The target was UDP-N-acetylglucosamine 4,6-dehydratase, from bacteria.

Target sequence: MNLLKITVEEQNIKFILATSTDKAVQVSGTYGATKLLMENLFEDFEQINGSNCAYRIVRYGNVLHSTGSVLVKWKYALENRKELILTDPEATRFFITWEQAIDVIFSCLNDAQSAEPFYPPNMKSISLGILLELAIRKYAKTIPDIRVIGLQKGENKHECITADLSSEYAERWNNEELLNLI

Starting antibody Fv, with its heavy chain (HC) and light chain (LC) each numbered sequentially: VH: QVQLVQSGAEVKKPGASVKVSCRASGYTITRDVISWVRQAPGQGLEWMGWINELQDREDYSQKLQGRVTMTTDTSTNTVYMELRTLQSDDTAVYYCARESIIIDTGNPEANQNVWGQGTTVTVSS VL: DVVMTQSPLSLPVTLGQPASISCRSSQSLLANSGYTKLNWFQQGPGQSPRRLIYKASNRASGVPDRFSGSGSGTDFTLKISRVEAEDVGVYYCMQDVQSPYTFGGGTKVEIK

This is the structural model for those sequences.
């Protein structure tokens, strides 16, 4: 909020971009709600001050190897022979590489015409069950102990990048390609 | 429904090799561990080893190390156990068994353990 | 190697009465995951073995609730609350905490 107020007061700020998440589309938890609020504020400020400052939103799914991600947790558990926790093997998520995240940010900088959320074309998804199988193949030294606990409070089974574009029906990652990137 | 169907009984001479097949149906072998266990006549169970295509790993009992090899053929959904340099004390019933590595409290089918019917191997001169 | 010792070797039982089988390991079966890697199997006459109990106390799918497993560390017990005719056969404990996986010597359960 304070940064947005500065863009109205400061005439030298011509462009501001924020990153958002697919979790802002079907809000089920605090992170998604915070990002949805941010998106709404960017859209509002574009209406007020868009002639002086470009307000832009880039929205994407999970970035591979991001801190606190399920892959980082699974890698740690596999390397230390701890219990693996899987919520719902049928749940699907969008994943991108950090290169793809950088690429979509630059595409937003160059091509976006409004504060409408800008997102990567043709993002690929994978089920959590298959992603766990790939993590096991990559990192496991011994036969792992796995517990499936079901979908948790604040967790969507599938995510959307827009109201019409769901991880459930998106193109899936090729398993061998994704195995090489994790 | 998961099933494991093993190849038929074999009679071998000392020094020969035997290769027992274990064909899975109703499930893909790449998602689970297949163990081999043998039982000599009138004796208890003896673990021979396991193969896990998902991890691309095998582990063999040290007693049998060097004489046993386990392989998979994913095109036919089949696991093989080969035991070389057979002796009379290798006479046993050989079982394959599926071990699910997943505890799924909401999907009990993922927790199924299935044994093959057994393959009798007789080593005699 | 982890040595698994069962007692008794032979257990004559009366239909409808409880039965108890003991298994002792030469070392703790507690894995780094926090699970105790102790299994119980039953082998009926002329049949393949089947798993009854995994991780010390969990019944495998399709196993009647008259079977229960208990114990921790190195001492384990399988109980049958009311023996039925189909419960005859040989019972084995097995550890899968470390390779090579090892079975107990077996306990033959038979009707008096």
């Amino acid at each position: 909020m304070n940064l947005l107020k500065i863009t109205v007061e400061e005439q030298n700020i011509k462009f501001i971009l924020a990153t958002s998440t697919d979790k802002a589309v079907q809000v089920s938890g605090t992170y998604g709600a915070t990002k949805l609020l941010m998106e709404n504020l960017f859209e509002d400020f574009e209406q007020i001050n868009g002639s002086n400052c470009a307000y832009r939103i880039v929205r994407y799914g999970n970035v591979l190897h991001s801190t606190g991600s399920v892959l980082v947790k699974w890698k740690y558990a596999l390397e230390n022979r701890k219990e693996l926790i899987l919520t719902d093997p049928e749940a699907t998520r969008f994943f991108i590489t950090w290169e793809q995240a950088i690429d979509v940010i630059f595409s937003c900088l160059n091509d976006a015409q409004s504060a409408e959320p800008f997102y990567p074309p043709n993002m690929k998804s994978i089920s959590l069950g298959i992603l766990l199988e790939l993590a096991i193949r990559k990192y496991a030294k011994t036969i792992p102990d796995i517990r499936v606990i079901g979908l948790q409070k604040g967790e969507n089974k599938h995510e959307c990048i827009t109201a019409d574009l769901s991880s459930e029906y998106a193109e899936r990652w090729n398993n061998e390609e994704l195995l090489n990137l994790i | 429904q998961v099933q494991l169907v093993q190849s038929g009984a074999e009679v071998k001479k000392p020094g020969a090799s035997v290769k027992v097949s274990c064909r899975a149906s109703g499930y893909t072998i790449t998602r689970d561990v297949i163990s081999w266990v043998r039982q000599a006549p009138g004796q208890g169970l003896e673990w021979m080893g396991w193969i896990n295509e998902l991890q691309d790993r095998e582990d063999y009992s040290q007693k049998l190390q060097g004489r046993v090899t386990m392989t998979t053929d994913t095109s036919t959904n089949t696991v093989y156990m080969e035991l070389r340099t057979l002796q009379s004390d290798d006479t046993a019933v050989y079982y394959c068994a599926r071990e699910s590595i997943i505890i799924d409290t909401g999907n009990p089918e993922a927790n199924q353990n299935v044994w093959g019917q057994g393959t009798t191997v007789t080593v005699s001169s | 190697d982890v040595v698994m010792t069962q007692s008794p070797l032979s257990l004559p039982v009366t239909l409808g009465q409880p039965a108890s089988i003991s298994c002792r390991s030469s070392q703790s079966l507690l894995a780094n995951s926090g699970y105790t890697k102790l299994n119980w199997f039953q082998q009926g006459p002329g049949q393949s073995p089947r798993r009854l109990i995994y991780k010390a106390s969990n019944r495998a799918s399709g196993v009647p609730d008259r079977f229960s497993g208990s114990g921790s560390g190195t001492d384990f017990t399988l109980k049958i609350s009311r023996v039925e005719a189909e419960d005859v056969g040989v019972y084995y404990c097995m550890q899968d905490v470390q390779s090579p996986y090892t079975f107990g010597g077996g306990t033959k359960v038979e009707i008096k």

None of these antibodies was made or assayed; every structure and binding effect is a prediction.

## Round 1: HC position 101

HC Ile101→Leu, in CDR-H3, left predicted affinity about the same. Isoleucine had nestled against the target's Ile143, Pro144 and Ile146, whereas leucine reached only Ile143. This hydrophobic patch seemed to tolerate a differently branched side chain, but the starting design stayed in place.

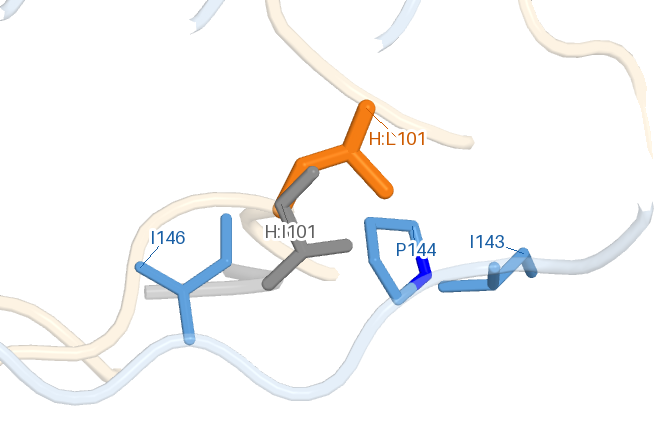
HC Ile101→Leu beside target Ile143, Pro144 and Ile146, with the old side chain in gray, the new one in orange and target residues in blue. Dashes in these pictures mark polar contacts in a single prediction; the text follows the consensus of the predictions, so the two can differ.

## Round 2: CDR-H2 and CDR-L2

With HC Leu54→Asn, HC Arg57→Leu and LC Lys55→Arg, the design came out far behind in the prediction. Leu54 had rested on the target's helix at Glu133 and Ile136, Arg57 had hydrogen-bonded to the backbone of target Lys141, and Lys55 had formed a salt bridge with target Asp145. The variant could not be placed reliably, so the new contacts were unknown and no single change could be blamed.

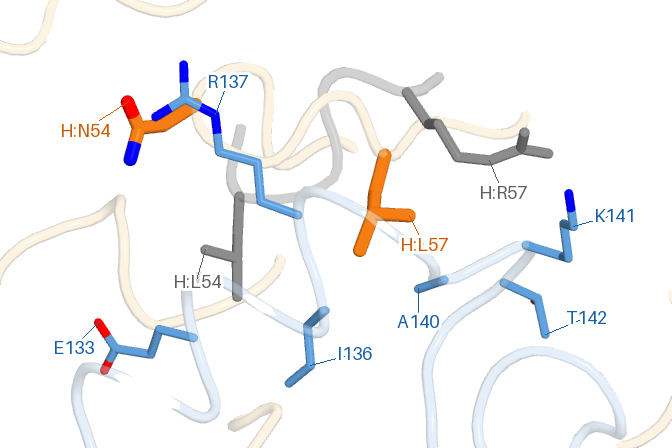
HC Leu54→Asn and Arg57→Leu, with target Glu133, Ile136 and Lys141.

## Round 3: LC position 37

LC Lys37→Arg was predicted to weaken binding greatly. The lysine, in CDR-L1, had paired with target Asp145, and with arginine no dependable binding arrangement emerged. Since the charge was preserved, the trouble may have been fitting a longer, broader side chain among the LC residues already gathered around that aspartate.

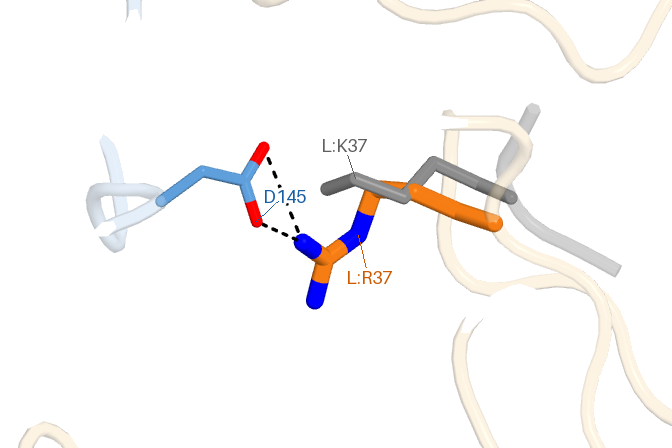
LC Lys37→Arg beside target Asp145.

## Round 4: LC position 33

Predicted affinity decreased sharply with LC Ser33→Ile. Serine had lain against target Glu83 and Asp145, hydrogen-bonding to the latter and, backbone to backbone, to target Arg81. The variant's placement was uncertain, but a branched, greasy side chain with no hydrogen-bond donor was plausibly a poor neighbor for those carboxylates.

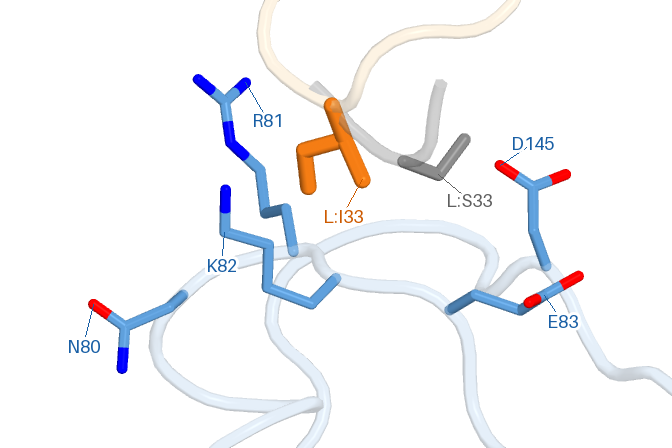
LC Ser33→Ile, laid onto the earlier design's pose, with target Arg81, Glu83 and Asp145.

## Round 5: HC 106 and LC 32

HC Gly106→Arg together with LC Asn32→Asp came out ahead in the prediction and became the best design so far. Glycine had made no lasting contact, but arginine formed a salt bridge with target Asp88 and lay along Ile149 and Gly150. Nearby, HC Thr105 now touched target Arg147. LC position 32 traded a hydrogen bond to the backbone of target Asn80 for contact with Arg81. The arginine's added reach was an appealing explanation, though this round could not separate the changes.

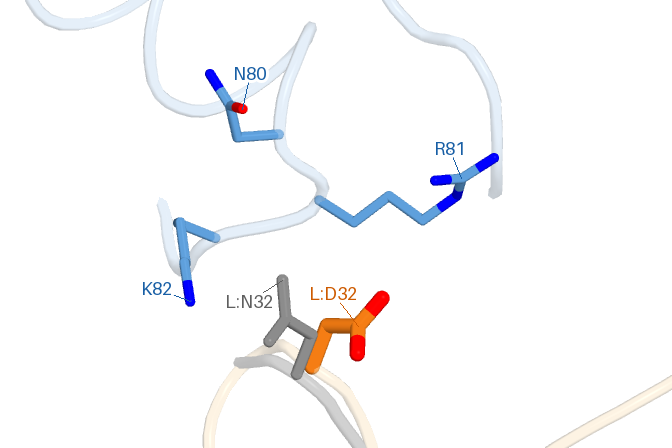
LC Asn32→Asp beside target Asn80, Arg81 and Lys82.

## Round 6: CDR-H3 and CDR-L1

HC Ile101→Lys, HC Ile102→Asn and LC Tyr35→Asn scored about level with the best design so far and were not kept. Both isoleucines had touched target Ile146. Asn102 still did, while Lys101 made a backbone hydrogen bond to it and leaned on target Ile143. Asn35 gave up tyrosine's packing against target Glu83 and Asp145 but hydrogen-bonded to both. HC Thr105 lost touch with target Arg147, and the gains and losses may have balanced.

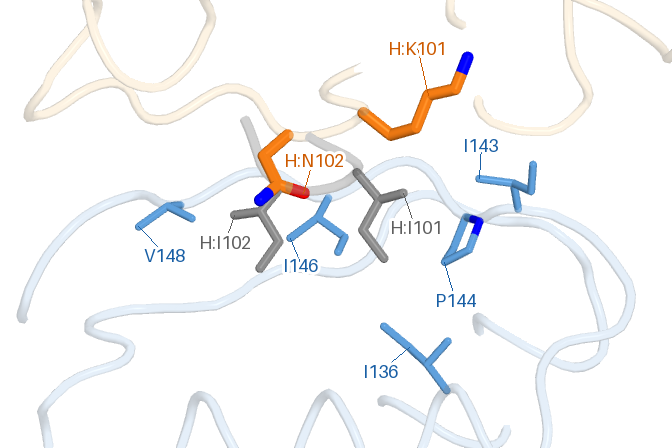
HC Ile101→Lys and Ile102→Asn, with target Ile143 and Ile146.

## Round 7: HC position 55

HC Gln55→Ile made no real difference to predicted binding and was set aside. Glutamine had touched target Ile136 and hydrogen-bonded to the backbone of Thr142; isoleucine settled against target Ile143 instead. Even with some extra CDR-H3 contacts to target Ile146 and Val148, exchanging a polar bond for hydrophobic packing appeared to be an even trade.

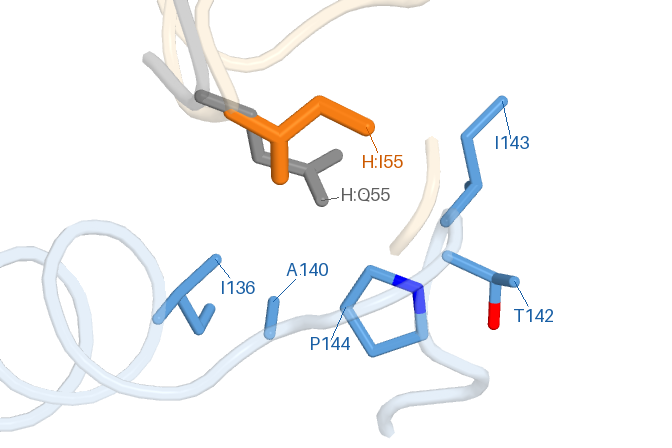
HC Gln55→Ile, with target Ile136, Thr142 and Ile143.

## Round 8: HC positions 55, 103 and 105

The combination of HC Gln55→Ile, Ile103→Lys and Thr105→Asp was predicted to bind more tightly, and all three were carried forward. Ile55 again moved to target Ile143. Lys103 preserved the backbone hydrogen bonds to target Ile146 and Val148, a pairing that need not depend on the side chain. Threonine had rested against target Arg147, whereas Asp105 formed a salt bridge with it, kept the backbone bond to Val148 and touched Ile149. Because Ile55 alone had been neutral, the new charge pair was a likely contributor, though it was never isolated.

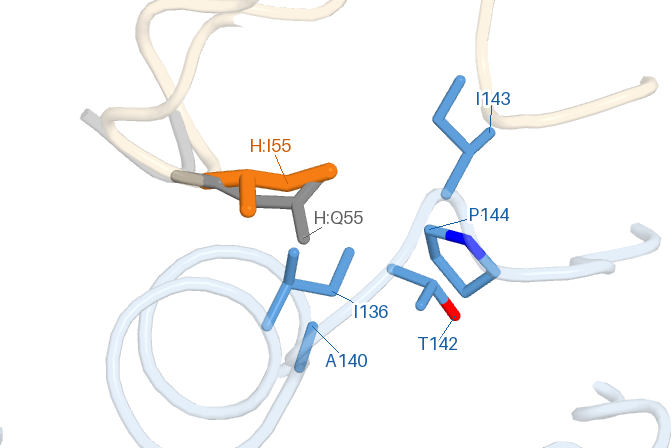
HC Gln55→Ile, with target Ile136, Ala140, Thr142 and Ile143.

## Round 9: HC positions 54 and 104

HC Leu54→Phe with HC Asp104→Asn scored far below the best design so far in the prediction. The local contacts did not explain it: position 54 still met target Glu133 and Ile136, and position 104 still met target Val148. However, HC Arg106 lost its salt bridge to target Asp88 and its contact with Pro89 and Val148. Perhaps Asp104 had helped hold that arginine in position.

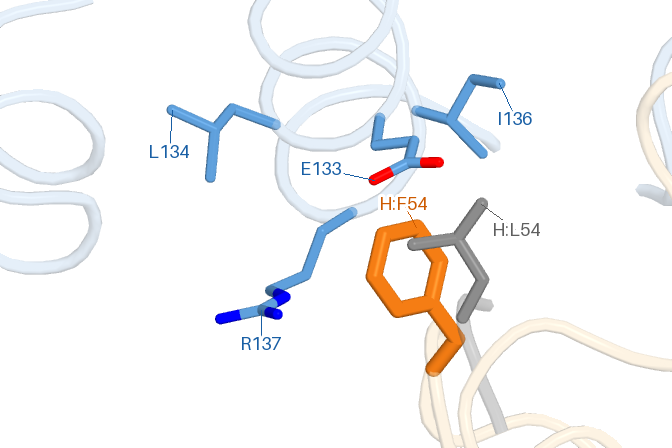
HC Leu54→Phe, with target Glu133, Ile136 and Arg137.

## Round 10: HC 54, HC 104 and LC 33

HC Leu54→Trp, HC Asp104→Val and LC Ser33→Trp brought a large decrease in predicted affinity. The original residues had contacted the target's helix, its Val148, and its Arg81 and Asp145, respectively. No trustworthy model of the new complex emerged. The bulky indole rings may have crowded the interface, but the lost aspartate could also have mattered.

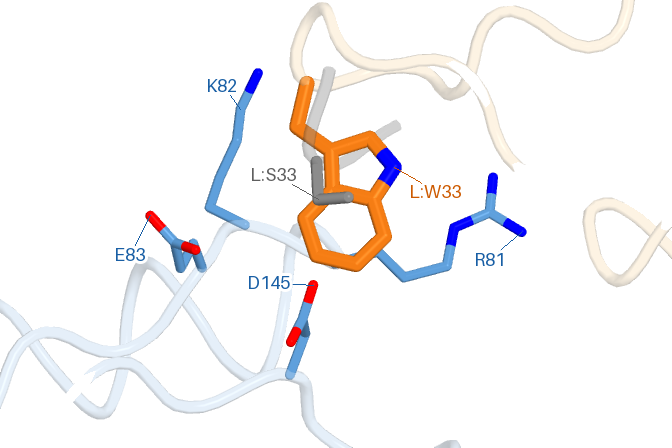
LC Ser33→Trp, with target Arg81, Glu83 and Asp145.

## Round 11: HC positions 101 to 103

HC Ile101→Val, Ile102→Leu and Lys103→Ala were together predicted to bind more weakly. Val101 kept target Pro144 but exchanged Ile136 for Ile146, and Leu102 added target Val148 to its contact with Ile146. Ala103 retained the backbone pairing, while HC Arg106 slipped off target Pro89. These modest shifts gave no clear cause, although the shorter side chains may have supported the loop less well.

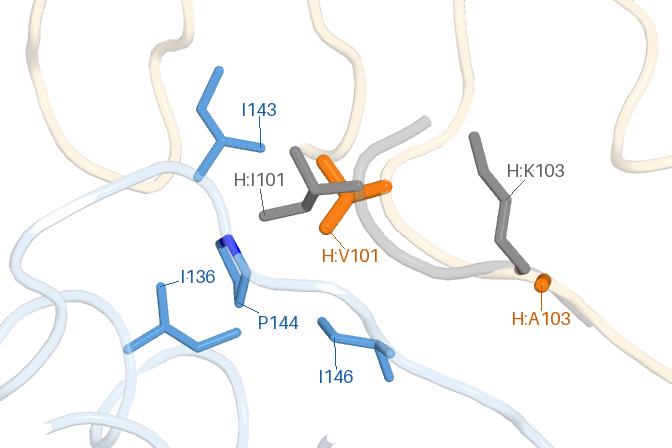
HC Lys103→Ala and Ile101→Val, with target Ile136, Pro144 and Ile146.

## Round 12: HC 105, LC 33 and LC 37

Predicted affinity held roughly steady with HC Asp105→Glu, LC Ser33→Arg and LC Lys37→Ser, which were not adopted. Glutamate maintained the salt bridge to target Arg147. Arg33 left target Arg81 and Asp145 to hydrogen-bond with Thr142 and the backbone of Ile143. Ser37 gave up the salt bridge to target Asp145, and LC Tyr35 lost target Glu83, but HC Glu53 gained a salt bridge to target Arg137. The original CDR-L1 network thus seemed replaceable when other contacts compensated.

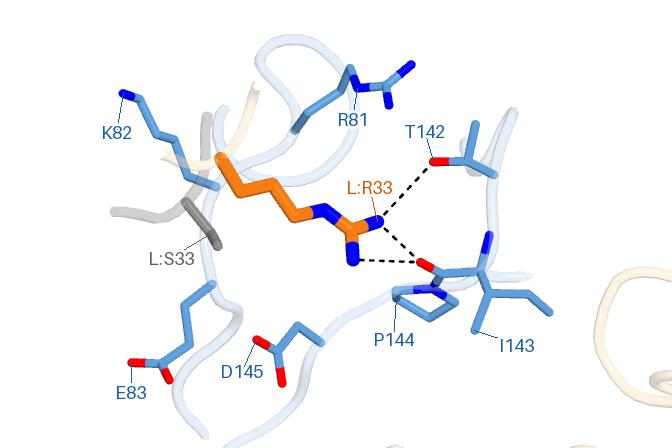
LC Ser33→Arg, with target Arg81, Thr142, Ile143, Pro144 and Asp145.

## Round 13: HC positions 104 and 106

HC Asp104→Ser plus HC Arg106→Tyr fell far behind in the prediction. Serine only grazed target Val148, where aspartate had sat. Tyrosine covered target Val148, Ile149 and Gly150, but could not reproduce arginine's salt bridges to Asp88 and Glu90. That acidic loop probably called for a positive charge, though the change at 104 may have shared responsibility.

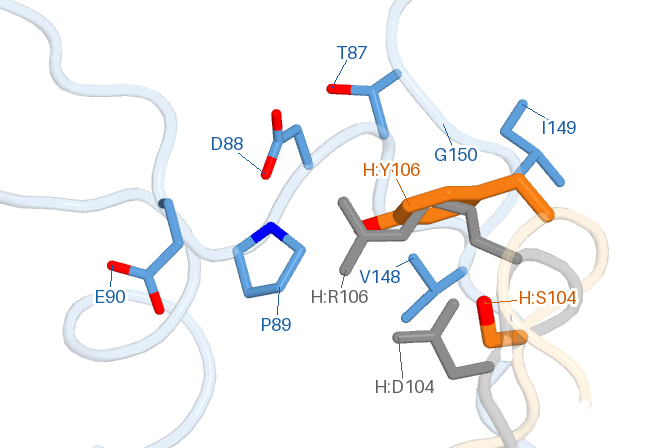
HC Arg106→Tyr and Asp104→Ser, with target Asp88, Glu90 and Val148 to Gly150.

## Round 14: LC position 32

LC Asp32→Asn, a return to the starting residue, was predicted to strengthen binding and was kept. Aspartate had by now formed a salt bridge with target Arg81 and a backbone hydrogen bond with Lys82. Asparagine restored the bond to the backbone of target Asn80, and LC Val97 gained a backbone bond to target Arg81, although LC Lys37 came close to that like charge. A neutral amide, able to donate a hydrogen bond, apparently suited this loop better than a charge pair. This also suggested that HC Arg106 had driven the gain in round 5.

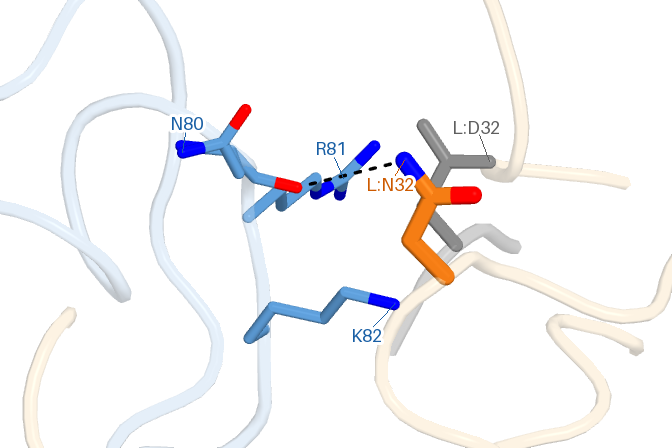
LC Asp32→Asn beside target Asn80, Arg81 and Lys82.

## Round 15: HC positions 30, 52 and 100

With HC Thr30→Ile, Asn52→Ser and Ser100→Pro, predicted affinity increased, making this the best design so far. None of these positions held a steady contact with the target before or after, so the effect was presumably indirect, perhaps through loop shape. HC Arg31 added packing against target Glu133, HC Ile102 reached target Leu132, and HC Arg57 moved its hydrogen bond from the backbone of target Lys141 to that of Ala140. CDR-H3 gave up a little packing at target Arg147 and Pro89.

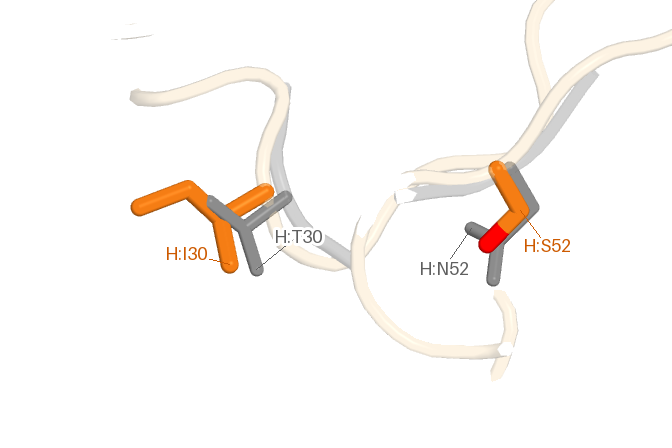
HC Thr30→Ile and Asn52→Ser, with no target residue near enough to be drawn.

## Round 16: HC position 56

HC Asp56→Ser left predicted binding essentially unchanged, so the aspartate stayed. It had formed a salt bridge with target Arg137, which serine merely brushed, and HC Glu53 also lost its backbone bond to that arginine. The pair may have contributed little because water competes well for exposed charges.

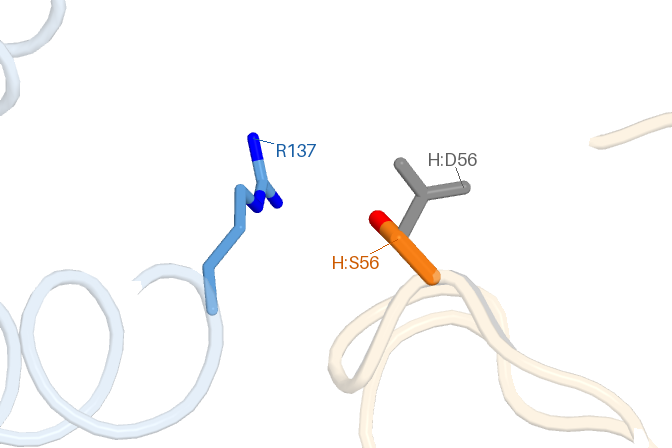
HC Asp56→Ser beside target Arg137.

## Round 17: HC 104, LC 33 and LC 55

The design carrying HC Asp104→Leu, LC Ser33→His and LC Lys55→Leu was predicted to bind much more weakly. Leu104 left target Val148 and only skimmed Pro89. His33 still hydrogen-bonded to target Asp145 but lost the backbone bond to Arg81, and Leu55 gave up a faint contact with target Arg147. As in round 9, replacing HC Asp104 coincided with HC Arg106 losing target Asp88, though the LC changes could also have contributed.

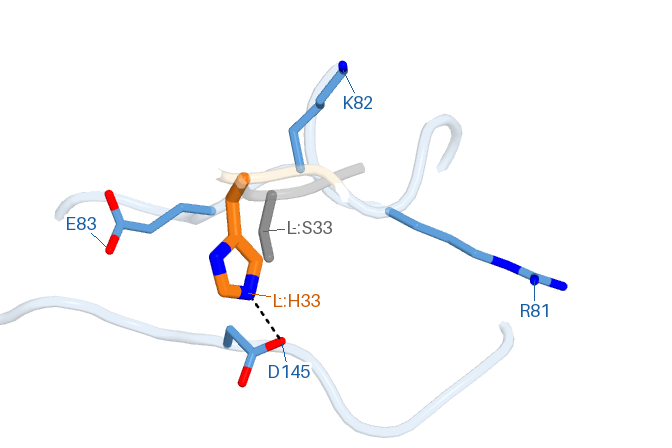
LC Ser33→His, with target Arg81, Glu83 and Asp145.

## The final design and the target's preferences

The best design overall came from round 15 and was predicted to bind far more tightly than the start, with a confidently modelled interface. It carried HC Thr30→Ile, Asn52→Ser, Gln55→Ile, Ser100→Pro, Ile103→Lys, Thr105→Asp and Gly106→Arg, and its LC was unchanged.

Final sequence: VH: QVQLVQSGAEVKKPGASVKVSCRASGYTIIRDVISWVRQAPGQGLEWMGWISELIDREDYSQKLQGRVTMTTDTSTNTVYMELRTLQSDDTAVYYCAREPIIKDDRNPEANQNVWGQGTTVTVSS VL: DVVMTQSPLSLPVTLGQPASISCRSSQSLLANSGYTKLNWFQQGPGQSPRRLIYKASNRASGVPDRFSGSGSGTDFTLKISRVEAEDVGVYYCMQDVQSPYTFGGGTKVEIK

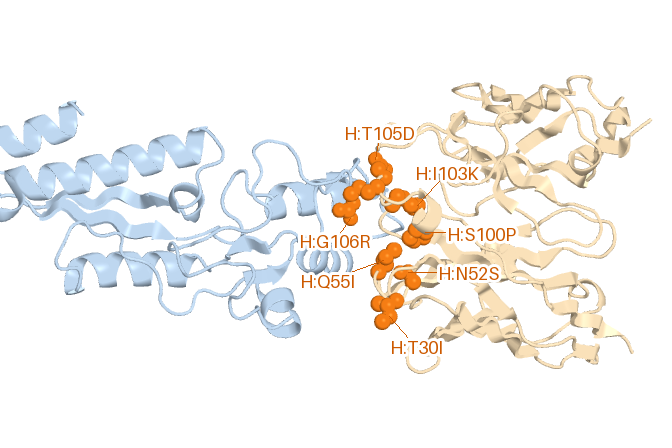
The whole final complex, with the target in pale blue, the binder in pale orange and side chains that differ from the start as orange spheres.

The predictions favored a CDR-H3 that paired its backbone with the target's strand at Ile146 and Val148, offered an acidic side chain at HC 105 to target Arg147, and reached target Asp88 with arginine at HC 106. Alongside it, HC Val33, Trp50, Leu54, Ile55, Ile101 and Ile102 covered the hydrophobic surface around target Ile136, Ile143, Pro144 and Ile146, with some room for variation at 55, 101 and 102. On the LC, the predictions favored neutral asparagine at 32 for the target's Asn80 loop, and hydrogen-bond donors at 33 and 35 with lysine at 37 around target Glu83 and Asp145.

The clearest things to avoid were isoleucine at LC 33 and arginine at LC 37, each predicted to be very costly alone. Every design that replaced HC Leu54 or Asp104, or put an aromatic ring at LC 33, also fell far behind in the prediction, although always in company with other changes.